# Side-chain swaps in a minibinder against UDP-glucose dehydrogenase

The chemical problem at this site is to cover a mixed surface, in which strands and helices present hydrocarbon, aromatic rings, charged side chains and backbone hydrogen-bonding groups close together. The target is a segment of UDP-glucose dehydrogenase from Bacteroidota, and the binder is a 71-residue miniprotein. All structures and binding effects here are computed, not measured, and may be mistaken.

Target sequence: MNKDKIAVIGLGYVGLPLARLFATKFNVVGFDINQSRIEALSNGIDATLEVEEEVLKSVLKTSQNDENGLICSSNLDDIKDCNYYIITVPTPIDKNNRPDLTPLYKSSETVAKVLKKGDIVIYESTVYPPV

Starting binder: GRRYRLVVLRAEENRVEAVADPEAEEDDDDEEEAFERVLRAGQNGEPVDLSEYPEYDRLVRILSREYRARQ

Predicted complex (target, then binder):
């Protein structure tokens, strides 16, 4: 267990601050299907304003390596070597006041494509803290 | 805000199964420390029964089906 590599799946207002926090201690890949979000984040720009540019740049890496830090990617190949997958996609409320679990299901299918024996998948509660 | 609750799954030989988080604490305000404990618990936890929580049981089934299909 000497080379933990963590994928954070979903870089919205929950996932990005978490990925940045973990990047201070771990080798982290932030994964999101939104390519324009990935491009902005890779240049230190968080359009959601949850993470300041200076803070984000302090953990960003320019290439995959074994050091602590953050690489943002929309490419599944970049998370295939991770041993922890943290799923932080939203569970919005639908018109019937029930959580819409479709993003959780789709992200689970995505992670399942790269999951290996011994890997850990972590889901956050469907209850969000207030912003 | 509400307490943080995490569901931890481990990939086994032919399936994915939920495992216990023996160090989860309901009033833990340090999010980083809580996640670090969960990462450790994922390696050491014992299998748990999610039948009371069908949303999470379904996530386990989705992961297991796709994971097993690739074996």
């Amino acid at each position: 267990m000497n080379k933990d590599k963590i994928a954070v799946i979903g870089l919205g207002y929950v996932g990005l601050p978490l990925a940045r926090l973990f990047a201070t201690k771990f080798n982290v890949v932030g994964f999101d299907i939104n390519q324009s979000r990935i491009e902005a984040l890779s240049n230190g720009i968080d359009a959601t304003l949850e993470v300041e540019e200076e803070v984000l740049k302090s953990v960003l890496k320019t290439s995959q390596n074994d050091e602590n830090g953050l690489i943002c990617s929309s490419n599944l190949d970049d998370i295939k070597d991770c041993n922890y997958y943290i799923i932080t996609v939203p569970t919005p409320i639908d018109k019937n006041n029930r959580p819409d679990l479709t993003p959780l299901y789709k992200s689970s299918e995505t992670v399942a494509k790269v999951l290996k024996k011994g890997d850990i998948v972590i889901y956050e509660s469907t209850v969000y803290p207030p912003v | 805000g509400r307490r943080y609750r995490l569901v931890v799954l481990r990939a086994e030989e032919n399936r994915v199964e939920a495992v216990a988080d023996p160090e989860a604490e309901e009033d833990d305000d340090d999010e980083e420390e809580a996640f670090e404990r969960v990462l450790r618990a994922g390696q050491n936890g014992e299998p748990v029964d999610l039948s009371e929580y069908p949303e999470y049981d379904r996530l386990v089934r989705i992961l297991s089906r796709e994971y097993r299909a690739r074996q």

In the starting model, the binder's first strand pairs with a target strand, with its first and second helices lying on either side. Every swap is in the binder, and each round starts from the best design so far.

Round 1. According to the prediction, the L63→D variant binds worse than the starting design. L63, on the second helix, rests against target S108, A112, V121 and Y123, whereas the aspartate variant cannot be placed reliably. Burying a charge in this largely nonpolar patch is probably costly. The swap is dropped.

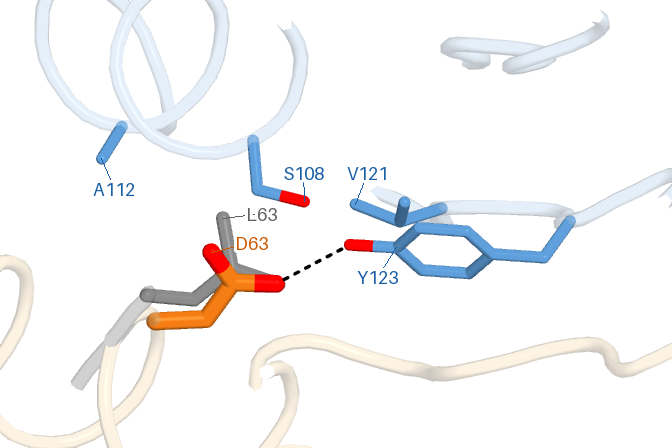
L63→D beside target S108, A112, V121 and Y123, with the old side chain gray, the new one orange and target residues blue. Here and below, any dashes link polar atoms that lie close in one sampled model; the text goes by what most predictions agree on, which may be fewer bonds.

Round 2. Judged against the starting design, the L9→F variant's predicted hold is far firmer. Both residues, on the first strand, form a backbone hydrogen bond with target V121 and lie against target Y123. The unchanged partners do not explain the gain, though a broad aromatic ring may cover the tyrosine better. This becomes the best design so far.

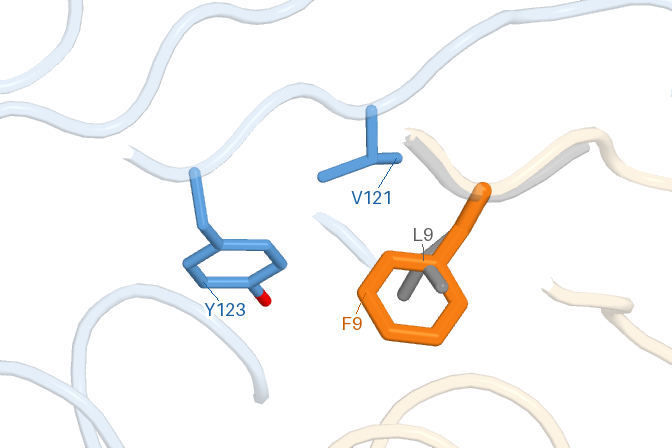
L9→F with target V121 and Y123.

Round 3. Introduced together, E12→G/L39→M/E55→S produce essentially no net change in predicted binding. Loop position 12 only grazes target K117 in either form. On the first helix, M39 adds target I6 to leucine's partners, F26 and Y84, while position 55 on the second helix trades target V127 for Y128. The effects may be small or may cancel, and the set is not kept.

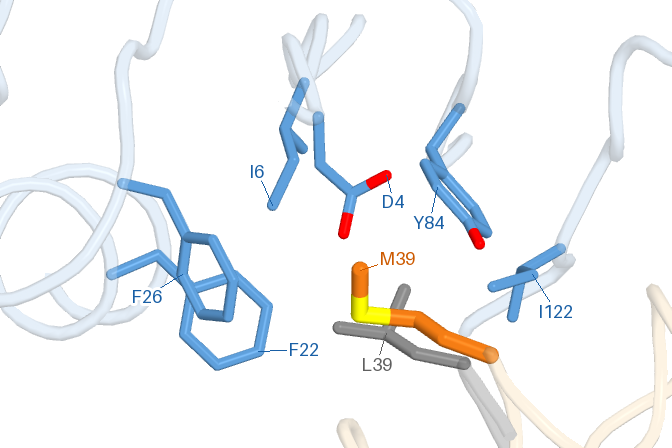
L39→M among target I6, F22, F26, Y84 and I122.

Round 4. As a result of R10→F/A11→Q/F35→V, much of the predicted affinity is lost, and no dependable complex emerges. Beforehand, strand residue R10 contacts target I120, A11 touches target L115 and bonds to the G118 and D119 backbone, and F35 on the first helix meets target F22 and I86. Disturbed strand pairing or lost aromatic bulk could be responsible. All are discarded.

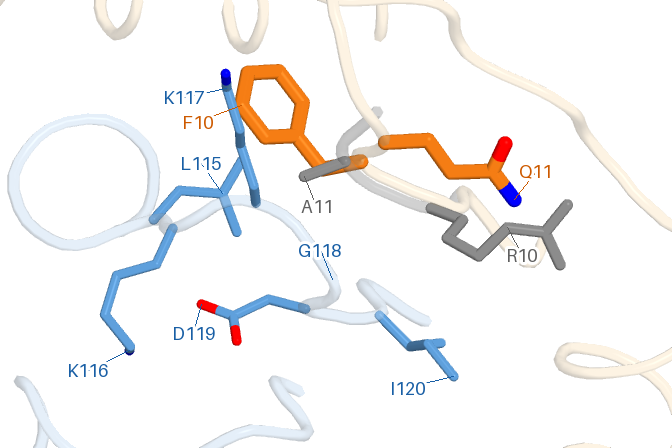
R10→F and A11→Q beside the target stretch from L115 to I120.

Round 5. The E31→D/F35→S/L39→S variant is predicted to bind far worse than the best design so far. Position 31 makes no lasting contact either way. S35 lies near target F22 and F26 but loses I86, and S39 merely brushes Y84. Binder E32 also loses its salt bridge to target K25. Small polar serines probably leave this hydrophobic face poorly covered. The set is rejected.

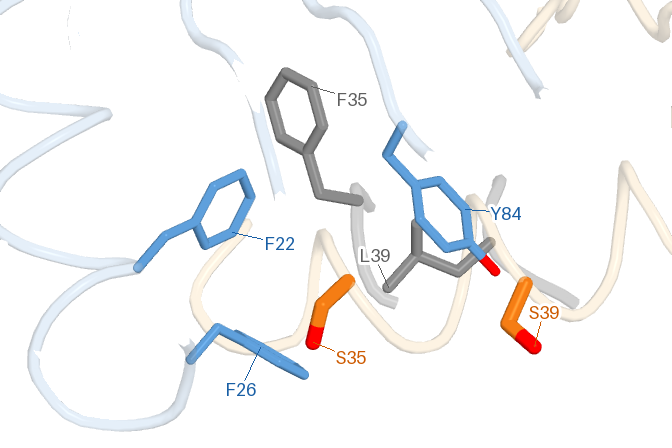
F35→S and L39→S near target F22, F26 and Y84, with the old binder superimposed on the new pose.

Round 6. With E31→R/V38→A/L39→M, the modelled hold on the target is firmer. Where E31 had no stable partner, R31 forms a salt bridge with target E124, touches L18 and hydrogen-bonds to the V14 backbone. A38 preserves contact with target I122, and M39 again reaches I6. Charge complementarity is a plausible cause, but no swap is isolated. All three are carried forward.

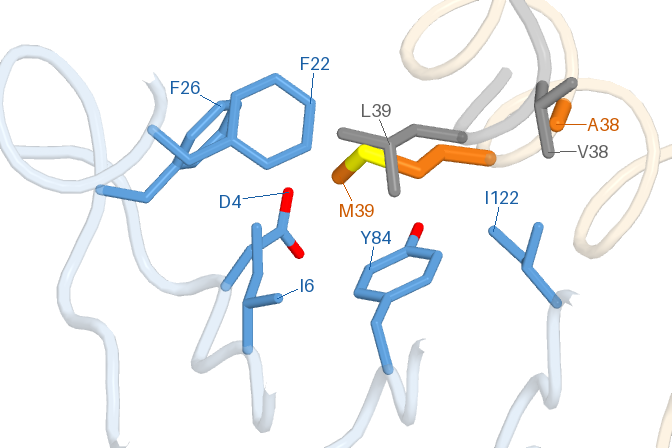
L39→M and V38→A among target I6, F22, F26, Y84 and I122.

Round 7. Placed in the best design so far, L59→Q produces a loss in predicted binding. This second-helix position contacts target L104, Y105 and Y123 before and after. With the partners unchanged, the likely explanation is that a polar amide suits these hydrocarbon surfaces less well. Leucine stays.

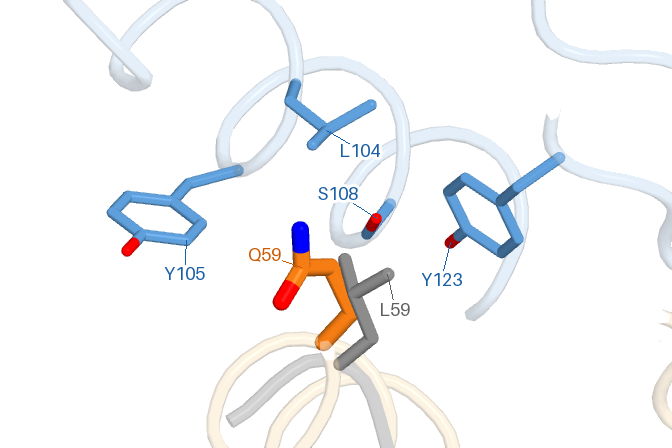
L59→Q with target L104, Y105, S108 and Y123.

Round 8. Following G42→L, computed affinity falls sharply. G42, on the first helix, sits at the edge of contact with target I120. Leucine finds no consistent partner, and binder A38 loses target I122. There may be too little room for a bulky side chain, forcing the helix to shift. Glycine is retained.

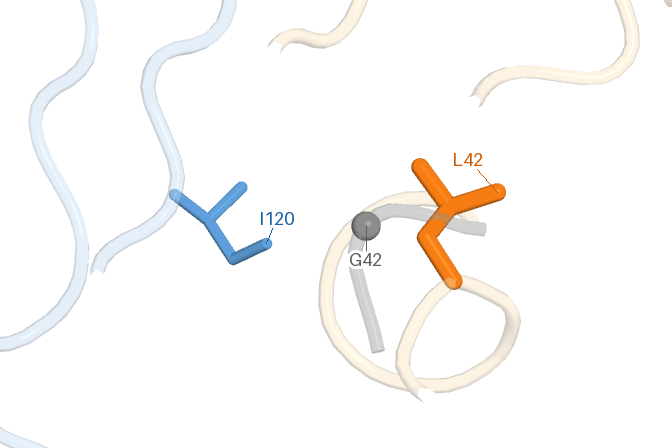
G42→L near target I120.

Round 9. The prediction has the Y53→I/E66→V/Y67→K variant binding worse. Loop position 53 loses target P130. On the second helix, position 66 exchanges target A112 and K113 for L115, while K67 gives up the tyrosine's contacts with target L115 and K116 and its hydrogen bond to the K117 backbone. Binder R70 also detaches from target A112 and K113. Lysine may be unwelcome beside this lysine-rich stretch, although the swaps cannot be separated. None is kept.

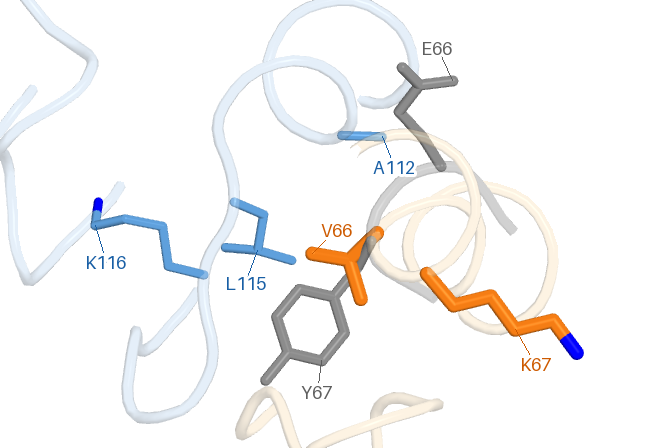
E66→V and Y67→K near target A112, L115 and K116, with the old binder overlaid on the new pose.

Round 10. Compared with the best design so far, the E36→D variant's expected hold is neither firmer nor looser. The shorter acid maintains the salt bridge from the first helix to target K25, so length appears to matter little here. The swap is not adopted.

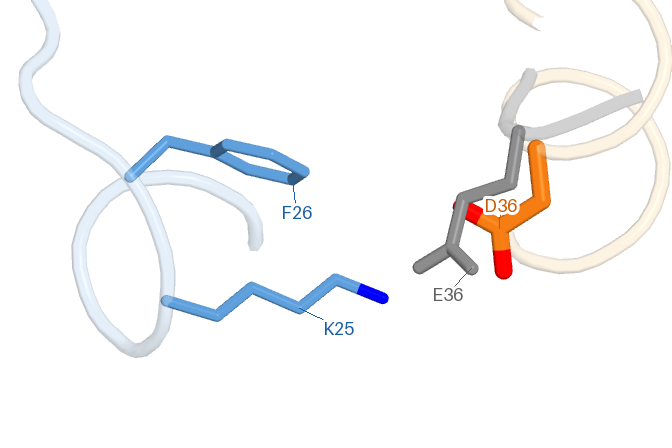
E36→D with target K25 and F26.

Round 11. Introducing E36→R produces no appreciable change in predicted binding. The salt bridge gives way to a positive charge near target K25, and the arginine leans against target F26. Either that contact compensates or the bridge contributes little. Glutamate remains.

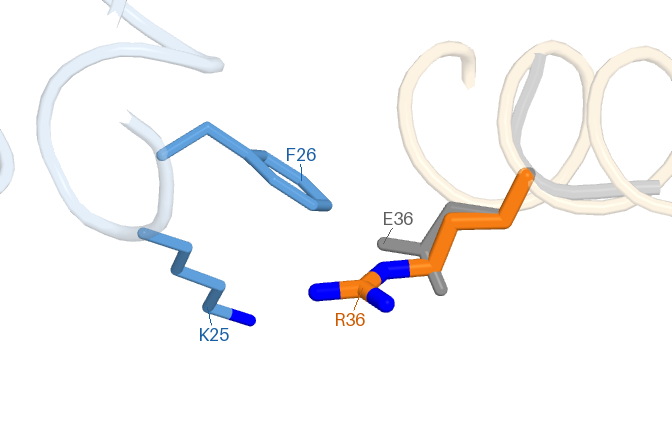
E36→R with target K25 and F26.

Round 12. As a result of L59→Y, predicted affinity is lost. Tyrosine keeps target L104 and Y123 but no longer meets Y105. Taken with the glutamine variant, this suggests that the position needs both the nonpolar character and the shape of leucine. The swap is dropped.

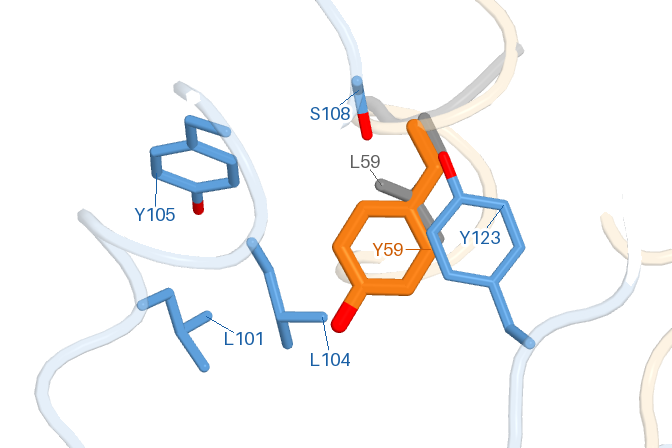
L59→Y among target L101, L104, Y105, S108 and Y123.

Round 13. According to the model, the R10→Y variant binds far worse. Arginine lies along target I120, whereas tyrosine contacts G118 instead. A long, flexible side chain may follow this strand better than a rigid ring, which would also fit round 4, where phenylalanine occupies this position. Arginine stays.

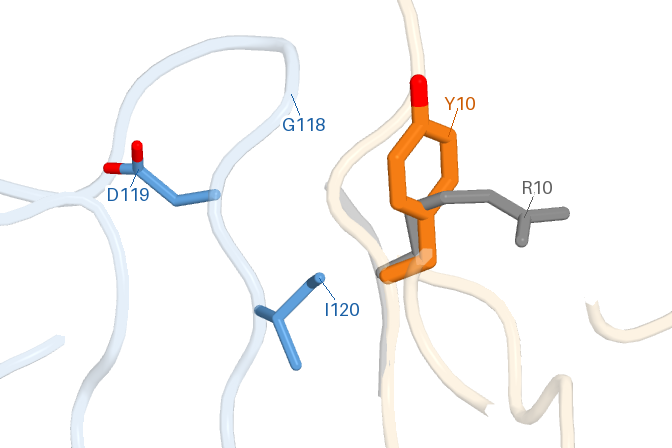
R10→Y beside target G118, D119 and I120.

Round 14. Judged against the best design so far, the A11→V/D21→L/E66→L variant has a firmer predicted hold. V11 keeps alanine's backbone bonds and its contact with target L115, and extends to K116, K117 and D119. Binder loop position 21 stays clear of the target. Position 66 now lies against target E109 and A112 instead of A112 and K113. Valine's strand preference and the removal of an acid near E109 could each help. The whole set is carried forward.

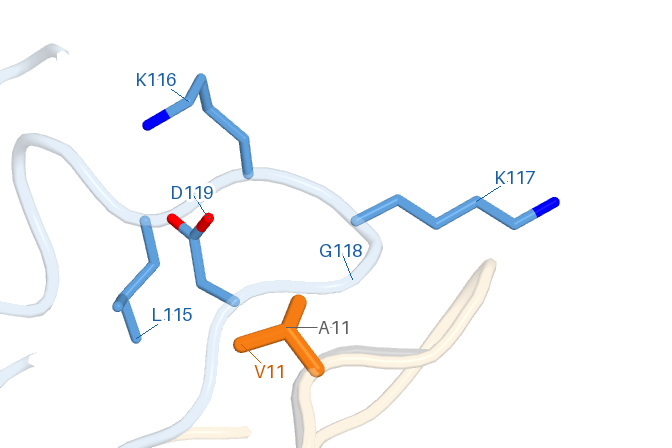
A11→V beside the target stretch from L115 to D119.

Round 15. Together, R2→Y/E13→D/Y67→F leave predicted binding about the same. Position 2 has no persistent contact, and loop residue D13 preserves the salt bridge to target K117. F67 loses the hydrogen bond to the K117 backbone but touches target L115 as well as K116, suggesting that the ring matters more than the hydroxyl. The set is not kept.

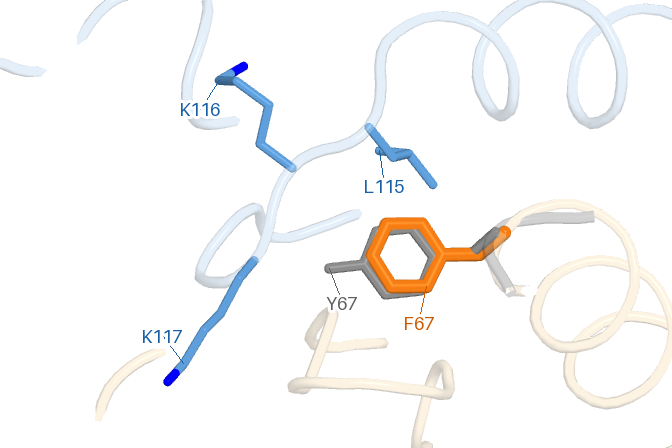
Y67→F with target L115, K116 and K117.

Round 16. With R40→I, modelled affinity is neither gained nor lost. R40, on the first helix, forms a salt bridge with target D4 and a hydrogen bond with Y84, and isoleucine replaces neither. These polar contacts may gain little over contact with water. The swap is not adopted.

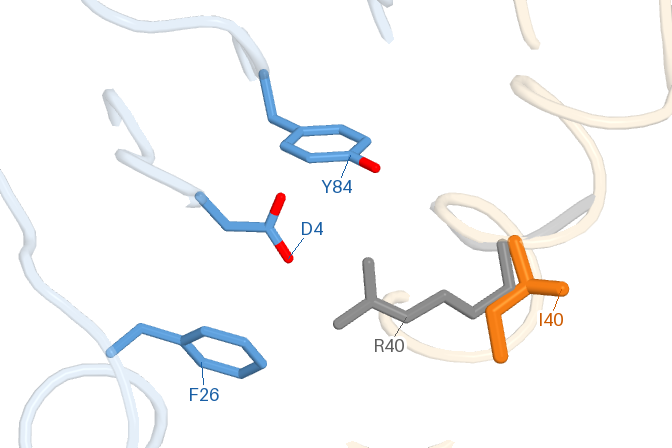
R40→I near target D4, F26 and Y84.

The best design overall comes from round 14 and carries L9→F/A11→V/D21→L/E31→R/V38→A/L39→M/E66→L. It has a confidently modelled interface and is predicted to bind far better than the starting design.

Final binder: GRRYRLVVFRVEENRVEAVALPEAEEDDDDREEAFERAMRAGQNGEPVDLSEYPEYDRLVRILSRLYRARQ

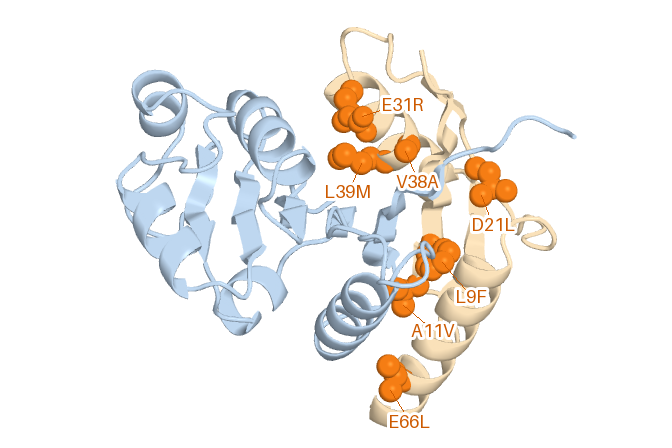
The final complex, with the target pale blue, the binder pale orange and the side chains that differ from the start as orange spheres.

For this target, the predictions favor a paired strand flanked by hydrophobic helix faces. On the binder's strand, they favor phenylalanine at 9 against target Y123 and arginine, not a ring, at 10. The first helix does best with large nonpolar residues at 35 and 39, facing target F22, F26 and Y84, and glycine at 42. The second favors leucine at 59 and 63, and probably an aromatic ring at 67. Binder V11, R31 (opposite target E124) and L66 are supported only as parts of combined swaps, while the salt bridges from 36 and 40 appear dispensable. The predictions argue against polar or charged residues in the hydrophobic patches, tyrosine at 59 and bulk at 42.